# Substitutions in a minibinder against tartronate semialdehyde reductase

A methionine on a helix of bacterial tartronate semialdehyde reductase is the landmark of this site: side chains from every helix of the starting 80-residue minibinder converge on it. Aromatic residues lie beside it, and a more polar helix and loop complete the surface. All structures and binding changes here come from computation, not experiment.

Target sequence: MGGDKAIFDKYYDLMKAMAGSVVHTGEIGAGNVTKLANQVIVALNIAAMSEALTLATKAGVNPDLVYQAIRGGLAGSTVLDAKAPMVMDRNFKPGFRIDLHIKDLANALDTSHGVGAQLPLTAAVMEMMQALRADGLGTADHSALACYYEKLAKVEVTR

Starting binder: SKSQRKSMERMLKIMRDYLLKRLEIYLKAKGASEKERKKEIKEFKKFLDDFFKKVLKAMENDEEDDEVMDFYEKMLEFMF

Predicted structure:
């Protein structure tokens, strides 16, 4: 494990350099906005997935069959593939914590106010994540957003 | 459980592939040669594969490797 620290430090520095560089998107400030845009899309995709699979479950349809049927089409995404199995397996170990996603969505909303862009769906998902944090799920994976919908519909999305 | 392990493995593989794609884009923008990029990608992939095996083991035992879990939490800061 001692050698692991040196290797961890090397790759932490590499990832930090990748994140601090905006070469992918051009200008210095553009890298931060790109991260915020990413976090908006990821959060909304998780919310869409959670809502759709909760609908399927409440209607008596196996959510895994729904997931398999739609994942290759326009509803498909890297988020759907990464997170739908976690939800259905009831595995909410991070991933990416709700606490961290709240911070990023707060930053996205602050930026939107500063530039005059409107993010109404992001605001709604932020409130859903805040409700889950109040329930003690701040350290759970952001796919635990499904629990918001499950509580209202009184079902569990499971396979 | 086996089901929870499989879903976590799938998520970690997606994270790995994303980080590798980000690295390739970063190195290309910095002007690294194709040979240099392939070398760096191969090394980072080996690191991530080895590291994520340790993450899975630590999560199954809940508390056994604070260094691994601390780095995993730091890595999450860079997931776009």
């Amino acid at each position: 494990m001692g050698g692991d620290k040196a290797i961890f430090d090397k790759y932490y520095d590499l990832m930090k350099a990748m994140a601090g560089s905006v070469v992918h998107t051009g200008e210095i400030g553009a890298g931060n906005v790109t991260k915020l845009a990413n976090q908006v899309i990821v959060a909304l995709n998780i919310a869409a997935m959670s809502e759709a699979l909760t609908l399927a479950t409440k209607a008596g349809v196996n959510p895994d069959l729904v997931y398999q049927a739609i994942r290759g089409g326009l509803a498909g995404s890297t988020v759907l593939d990464a997170k739908a199995p976690m939800v259905m397996d009831r595995n909410f170990k991070p991933g990416f914590r709700i606490d961290l996603h709240i911070k990023d969505l707060a930053n996205a909303l602050d930026t939107s106010h500063g530039v005059g862009a409107q993010l109404p769906l992001t605001a709604a998902v932020m409130e859903m994540m805040q409700a889950l944090r109040a329930d003690g799920l701040g350290t759970a994976d952001h796919s635990a957003l499904a629990c918001y919908y499950e509580k209202l519909a009184k079902v569990e999305v499971t396979r | 459980s086996k089901s929870q392990r499989k879903s976590m493995e799938r998520m970690l593989k997606i994270m790995r592939d994303y980080l590798l794609k980000r690295l390739e884009i970063y190195l290309k923008a910095k002007g690294a040669s194709e040979k240099e990029r392939k070398k760096e990608i191969k090394e980072f992939k080996k690191f991530l594969d080895d590291f994520f095996k340790k993450v899975l083991k630590a999560m199954e035992n809940d508390e056994e490797d604070d260094e691994v879990m601390d780095f995993y939490e730091k890595m999450l800061e860079f997931m776009f």

Each variant is built on, and compared with, the best design so far, called the incumbent. Substitutions always refer to the binder.

## F44R

Binder Phe44 rests against that methionine, target Met15, and nearby Tyr11. Arginine is predicted to impair binding and is dropped. No reliable pose emerges, but burying a charge against this hydrophobic patch is probably costly.

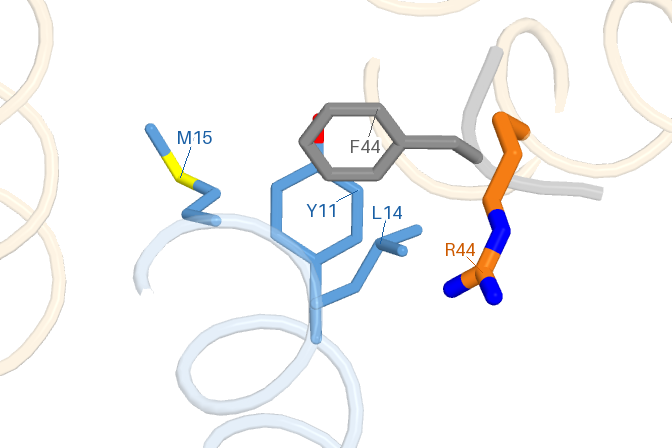
F44R is shown near target Tyr11, Leu14 and Met15, with the old side chain gray, the new one orange and target residues blue. In every panel, a dashed line is a polar contact in that particular model; a bond that most other predictions lack is treated as absent in the text.

## K54R

Binder Lys54 forms a salt bridge with target Asp4. Arginine is predicted to be harmless, leaving the incumbent in place. The bridge persists, so either positive side chain seems adequate.

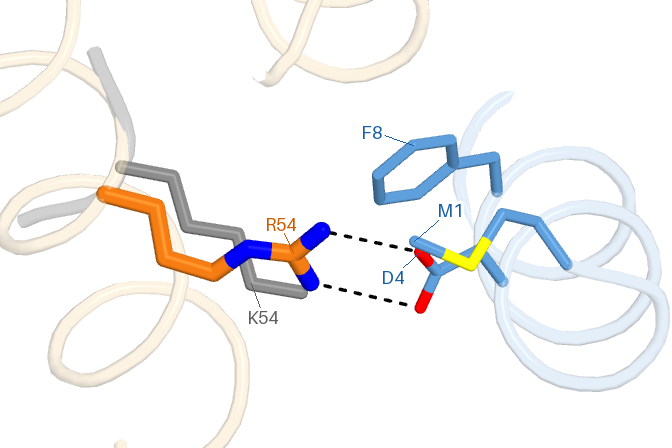
K54R is shown with target Asp4 and Phe8.

## F47H and M59I

Binder Phe47 contacts target Ile7, Phe8 and Tyr11, while binder Met59 makes a backbone hydrogen bond to target Lys93. The pair is expected to hurt badly and is discarded. With no trustworthy pose, blame is uncertain: histidine is less hydrophobic, and branched isoleucine may strain the helix.

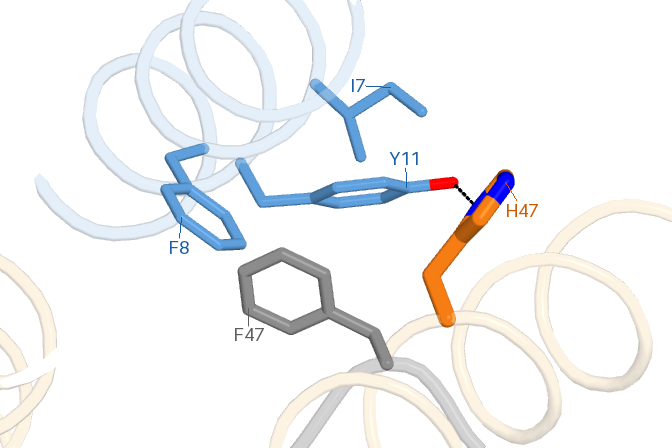
F47H appears beside target Ile7, Phe8 and Tyr11.

## M11Y

Binder Met11, on helix 1, lies against target Met86 and Gly95. Tyrosine is predicted to improve binding and joins the incumbent. It keeps both contacts and reaches target Lys83, suggesting that the ring fills spare room.

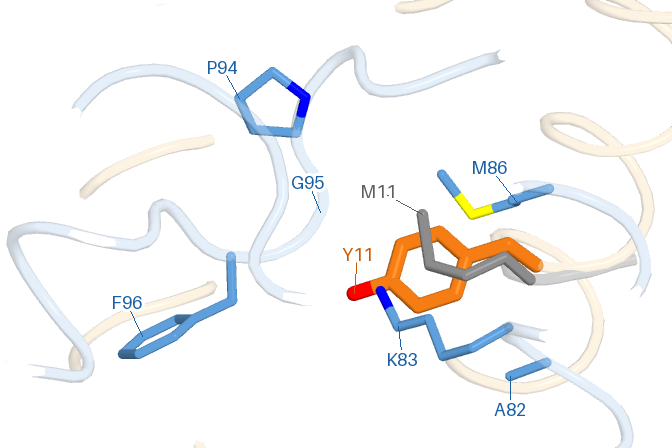
M11Y is shown among target Lys83, Met86 and Gly95.

## R10Q and M75I

Binder Arg10 hydrogen-bonds to target Tyr67 and touches Pro85, but sits near the target's positive Arg71. Binder Met75 contacts target Met15. This variant is more likely to bind, by the model, and both substitutions carry forward.

Gln10 bonds to target Tyr67 and the Asp81 backbone, while Ile75 retains the methionine contact. Relief of charge repulsion plausibly outweighs contacts lost elsewhere, though neither substitution is tested alone.

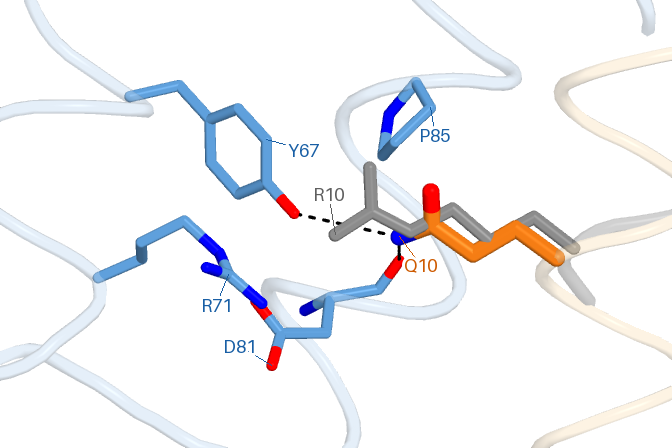
R10Q appears with target Tyr67, Arg71 and Asp81.

## F80H

The binder's terminal Phe80 touches target Gln39, Phe96 and His142. Histidine is predicted to be neutral and is not kept. Only the Phe96 contact remains, so the others may contribute little.

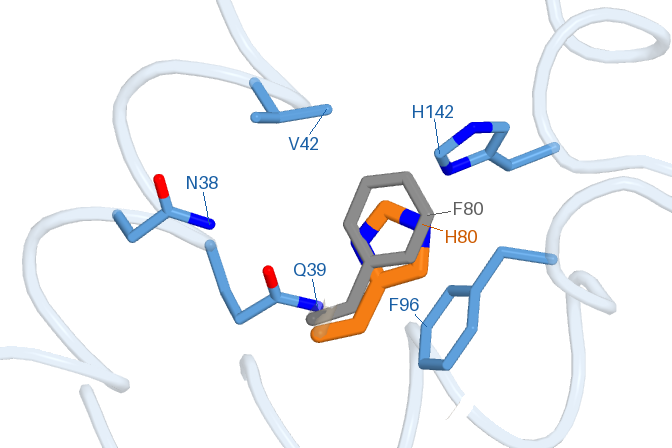
F80H is shown near target Gln39, Phe96 and His142.

## S3G

Binder Ser3 only grazes target Asp89. Glycine is expected neither to help nor to hurt, so serine stays. Contact remains marginal, which probably explains the indifference.

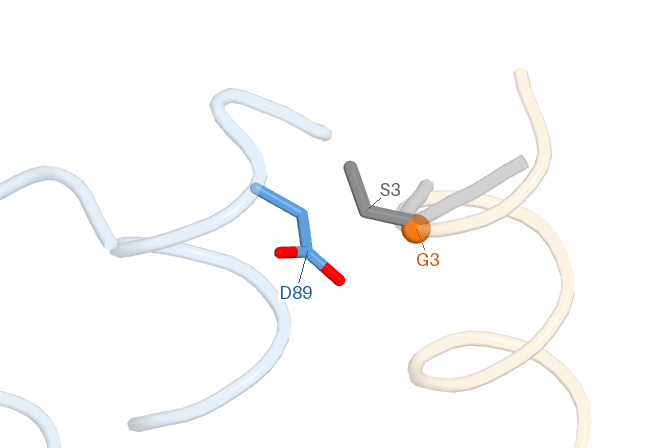
S3G appears beside target Asp89.

## F47M and I75S

Binder Phe47 covers target Ile7, Phe8 and Tyr11, and binder Ile75 meets target Met15. Together the substitutions are predicted to be harmful and are rejected. Met47 misses target Phe8, while Ser75 trades the methionine for a hydrogen bond and packing with target Tyr11. Poorer hydrophobic coverage at either position could be responsible.

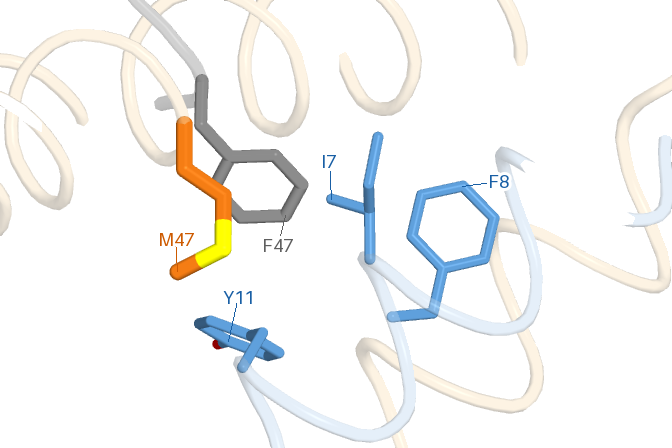
F47M is shown against target Ile7, Phe8 and Tyr11.

## F47Y

This adds a hydroxyl to binder Phe47, beside target Ile7, Phe8 and Tyr11. By the model, the variant is far less likely to bind, and the incumbent stands. Both Tyr47 and binder Phe51 lose target Phe8, and binder Phe71 loses target Tyr11. In this design, the hydroxyl may unsettle the surrounding aromatic cluster.

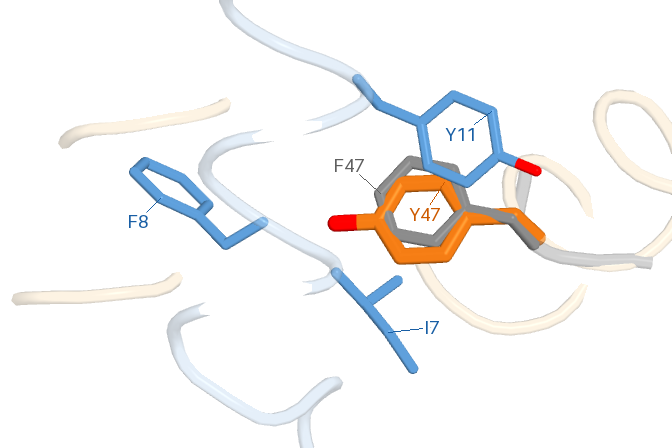
F47Y appears with target Ile7, Phe8 and Tyr11.

## S7G and K54R

Binder Ser7 nestles against target Pro85 and Met86 and hydrogen-bonds to Asp89; binder Lys54 pairs with target Asp4. The combination is expected to hurt and is set aside. Arg54 keeps the bridge, but Gly7 loses the hydrogen bond, and binder Gln4 loses bonds to target Arg90 and Asn91. Since K54R alone looked neutral, glycine is the likelier cause.

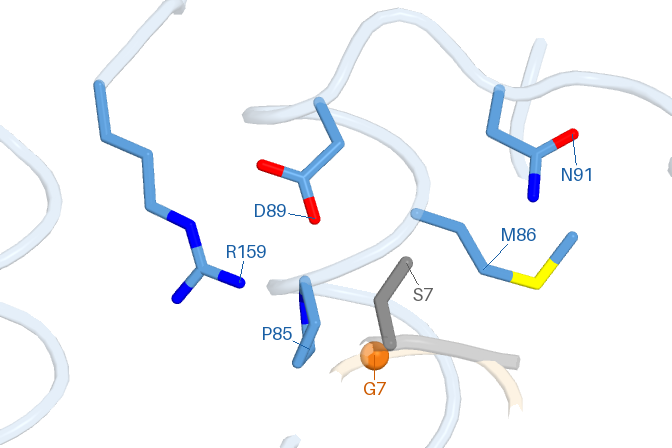
S7G is shown near target Pro85, Met86 and Asp89.

## K6R and F71H

Binder Lys6 has no consistent partner, whereas binder Phe71 touches target Phe8, Tyr11, Tyr12 and Met15. The pair is predicted to be helpful, giving a new incumbent. The contacts do not explain why: His71 keeps only target Phe8, and Arg6 approaches the target's like-charged Arg159.

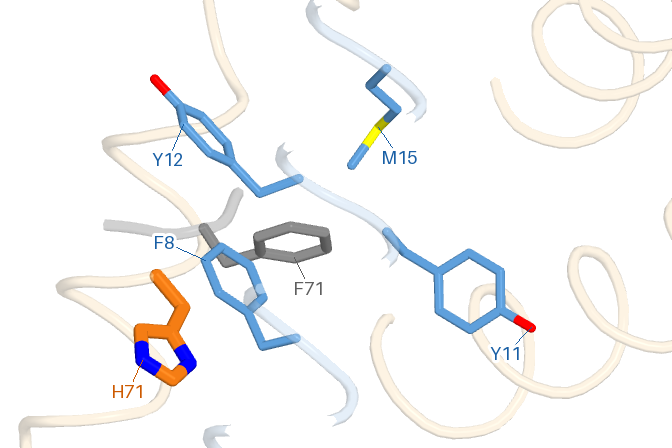
F71H appears among target Phe8, Tyr11, Tyr12 and Met15.

## I75L, L76G and F80Q

Binder Ile75 contacts target Phe8 and Met15, binder Leu76 meets target Gly95, and binder Phe80 reaches target Asn38, Gln39 and Phe96. Predicted binding hardly changes, and none is adopted. Leu75 preserves its packing, perhaps the part that matters, while Gly76 makes only glancing contact and Gln80 loses target Asn38.

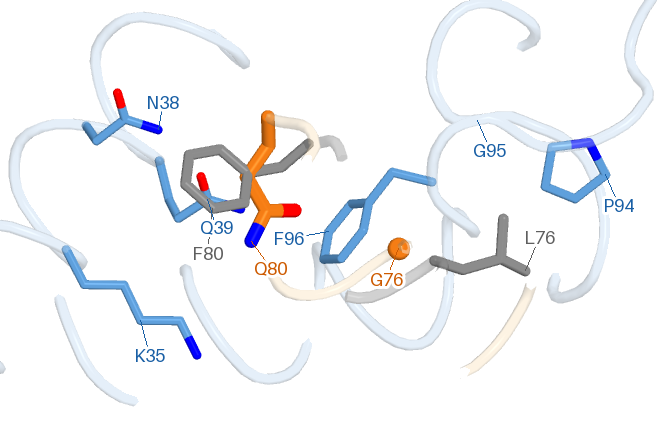
F80Q and L76G are shown with target Gln39, Gly95 and Phe96.

## F44W

Binder Phe44 sits on target Tyr11 and Met15. Tryptophan is predicted to impair binding severely and is rejected. It adds target Leu14 and Met18, but binder Leu23 loses its hold on that leucine. The larger ring may crowd its neighbors.

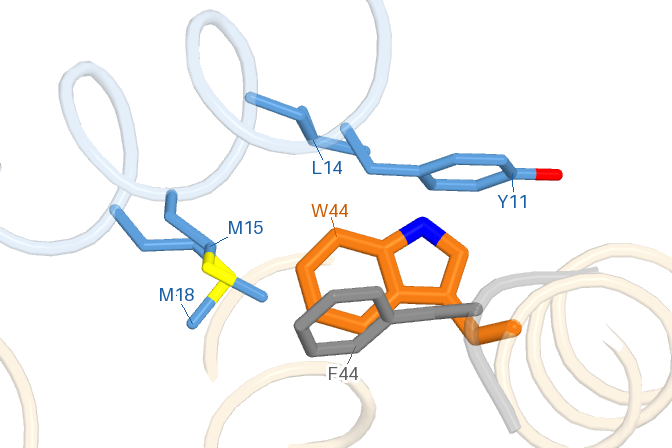
F44W appears against target Tyr11, Leu14, Met15 and Met18.

## R22K

Binder Arg22 just brushes target Met18 and Ala19. Lysine is predicted to be harmless but brings no gain, so arginine remains. It skims only target Met18, consistent with a peripheral position.

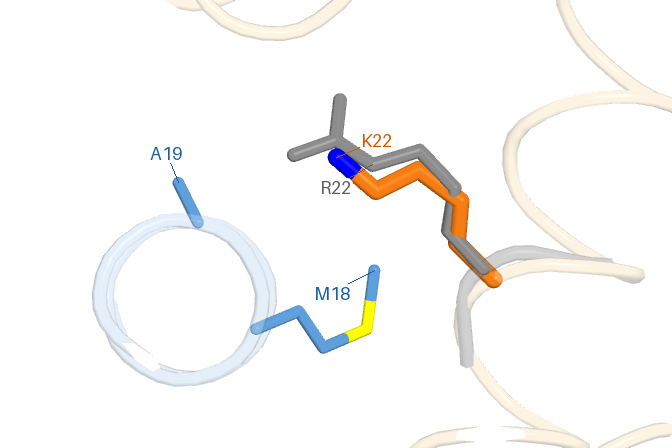
R22K is shown beside target Met18 and Ala19.

## F51L, H71F and F80Y

Binder Phe51 and His71 both touch target Phe8, while binder Phe80 meets target Asn38, Gln39 and Phe96. This variant is about as likely to bind, by the model, so the incumbent holds.

Leu51 keeps target Phe8, Phe71 regains its broad packing, and Tyr80 contacts target Phe96 and His142. Losses elsewhere, including binder Tyr72's bond to the target Pro94 backbone, may cancel any gains.

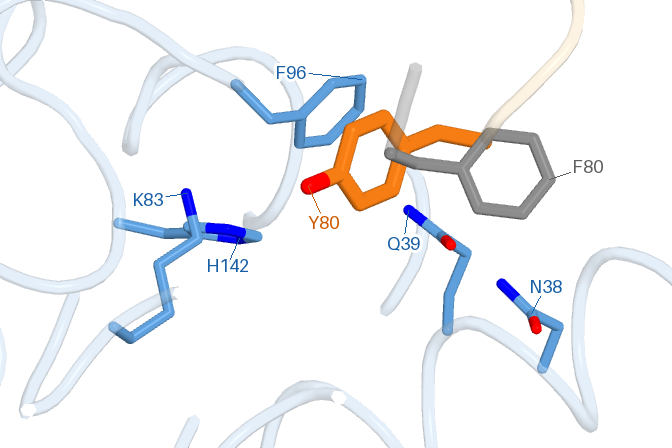
F80Y appears near target Gln39, Phe96 and His142.

## F78W and F80G

Binder Phe78 lies across target Tyr12, Met15, Lys16 and Ala19, with binder Phe80 against target Asn38, Gln39 and Phe96. These substitutions are expected to hurt greatly, and neither survives. Trp78 loses target Met15, and Gly80 offers almost no packing. Tolerance of other changes at position 80 points toward the tryptophan, although glycine could also contribute.

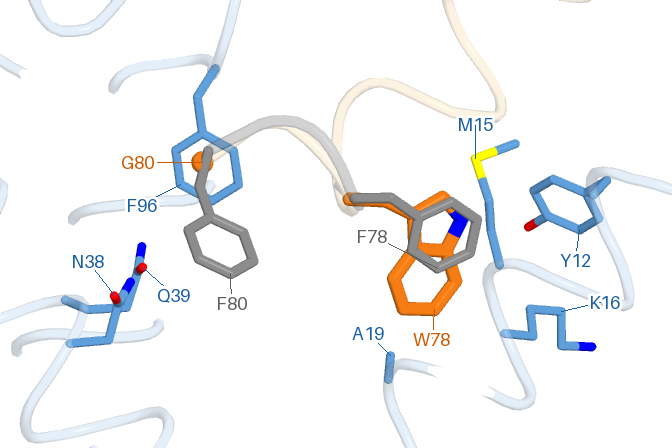
F78W and F80G are shown with target Tyr12, Met15 and Phe96.

## Q10N, K54R and E73D

Binder Gln10 bonds to target Tyr67 and the Asp81 backbone, binder Lys54 pairs with target Asp4, and binder Glu73 currently lacks a stable partner. The trio is predicted to improve binding and enters the incumbent.

Asp73 forms a salt bridge with target Arg97, while Asn10 keeps only the backbone bond and Arg54 scarcely reaches its partner. The shorter acid may position its charge better, but its contribution is not isolated.

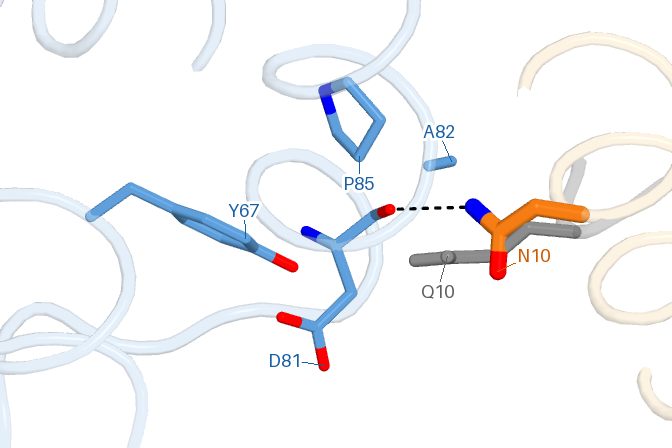
Q10N appears beside target Tyr67 and Asp81.

## F47Y

Binder Phe47 still contacts target Ile7, Phe8 and Tyr11 when tyrosine is tried again. This time it is expected to help, and it is kept.

Tyr47 again loses target Phe8, but binder Phe51 now retains it, and binder His71 gains target Tyr12. Perhaps the smaller residue at 71 lets the cluster accommodate the hydroxyl, though other positions have also changed since the earlier attempt.

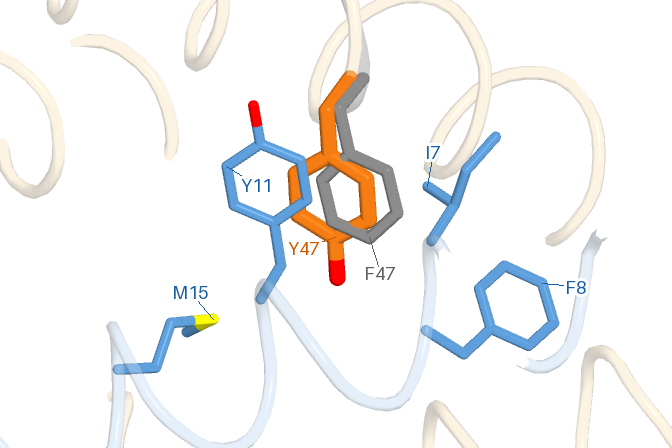
F47Y is shown with target Ile7, Phe8, Tyr11 and Met15.

## The resulting design

That last variant is the overall best and, by the model, far more likely to bind than the start. It carries K6R, R10N, M11Y, F47Y, K54R, F71H, E73D and M75I.

Final binder: SKSQRRSMENYLKIMRDYLLKRLEIYLKAKGASEKERKKEIKEFKKYLDDFFKRVLKAMENDEEDDEVMDHYDKILEFMF

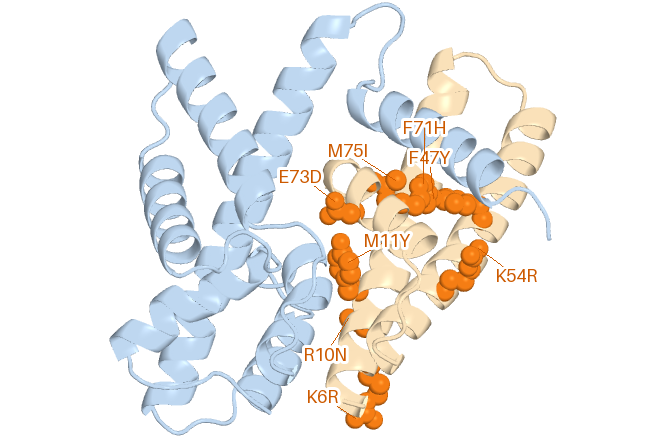
The final complex shows the target in pale blue and the binder in pale orange, with side chains changed from the start as orange spheres.

## What this target wants

The predictions favor well-fitted hydrophobic side chains over the target helix bearing Phe8, Tyr11 and Met15. On the binder, that means phenylalanine at 44 and 78, an aliphatic residue at 75, and phenylalanine or tyrosine at 47, depending on the surrounding sequence.

Across the more polar surface, they favor binder Tyr11 against target Lys83 and Met86, and binder Ser7 bonded to target Asp89. A neutral amide at binder position 10 and aspartate at 73, facing target Arg97, also look suitable, though both arrive with other substitutions. Binder positions 3, 22, 54 and 80 tolerate some variation.

The predictions argue against arginine or tryptophan at binder position 44 and, less directly, against tryptophan at 78, serine at 75, histidine or methionine at 47, and glycine at 7. Extra contacts alone do not ensure better predicted binding, and a substitution disfavored in one background can be favored in another.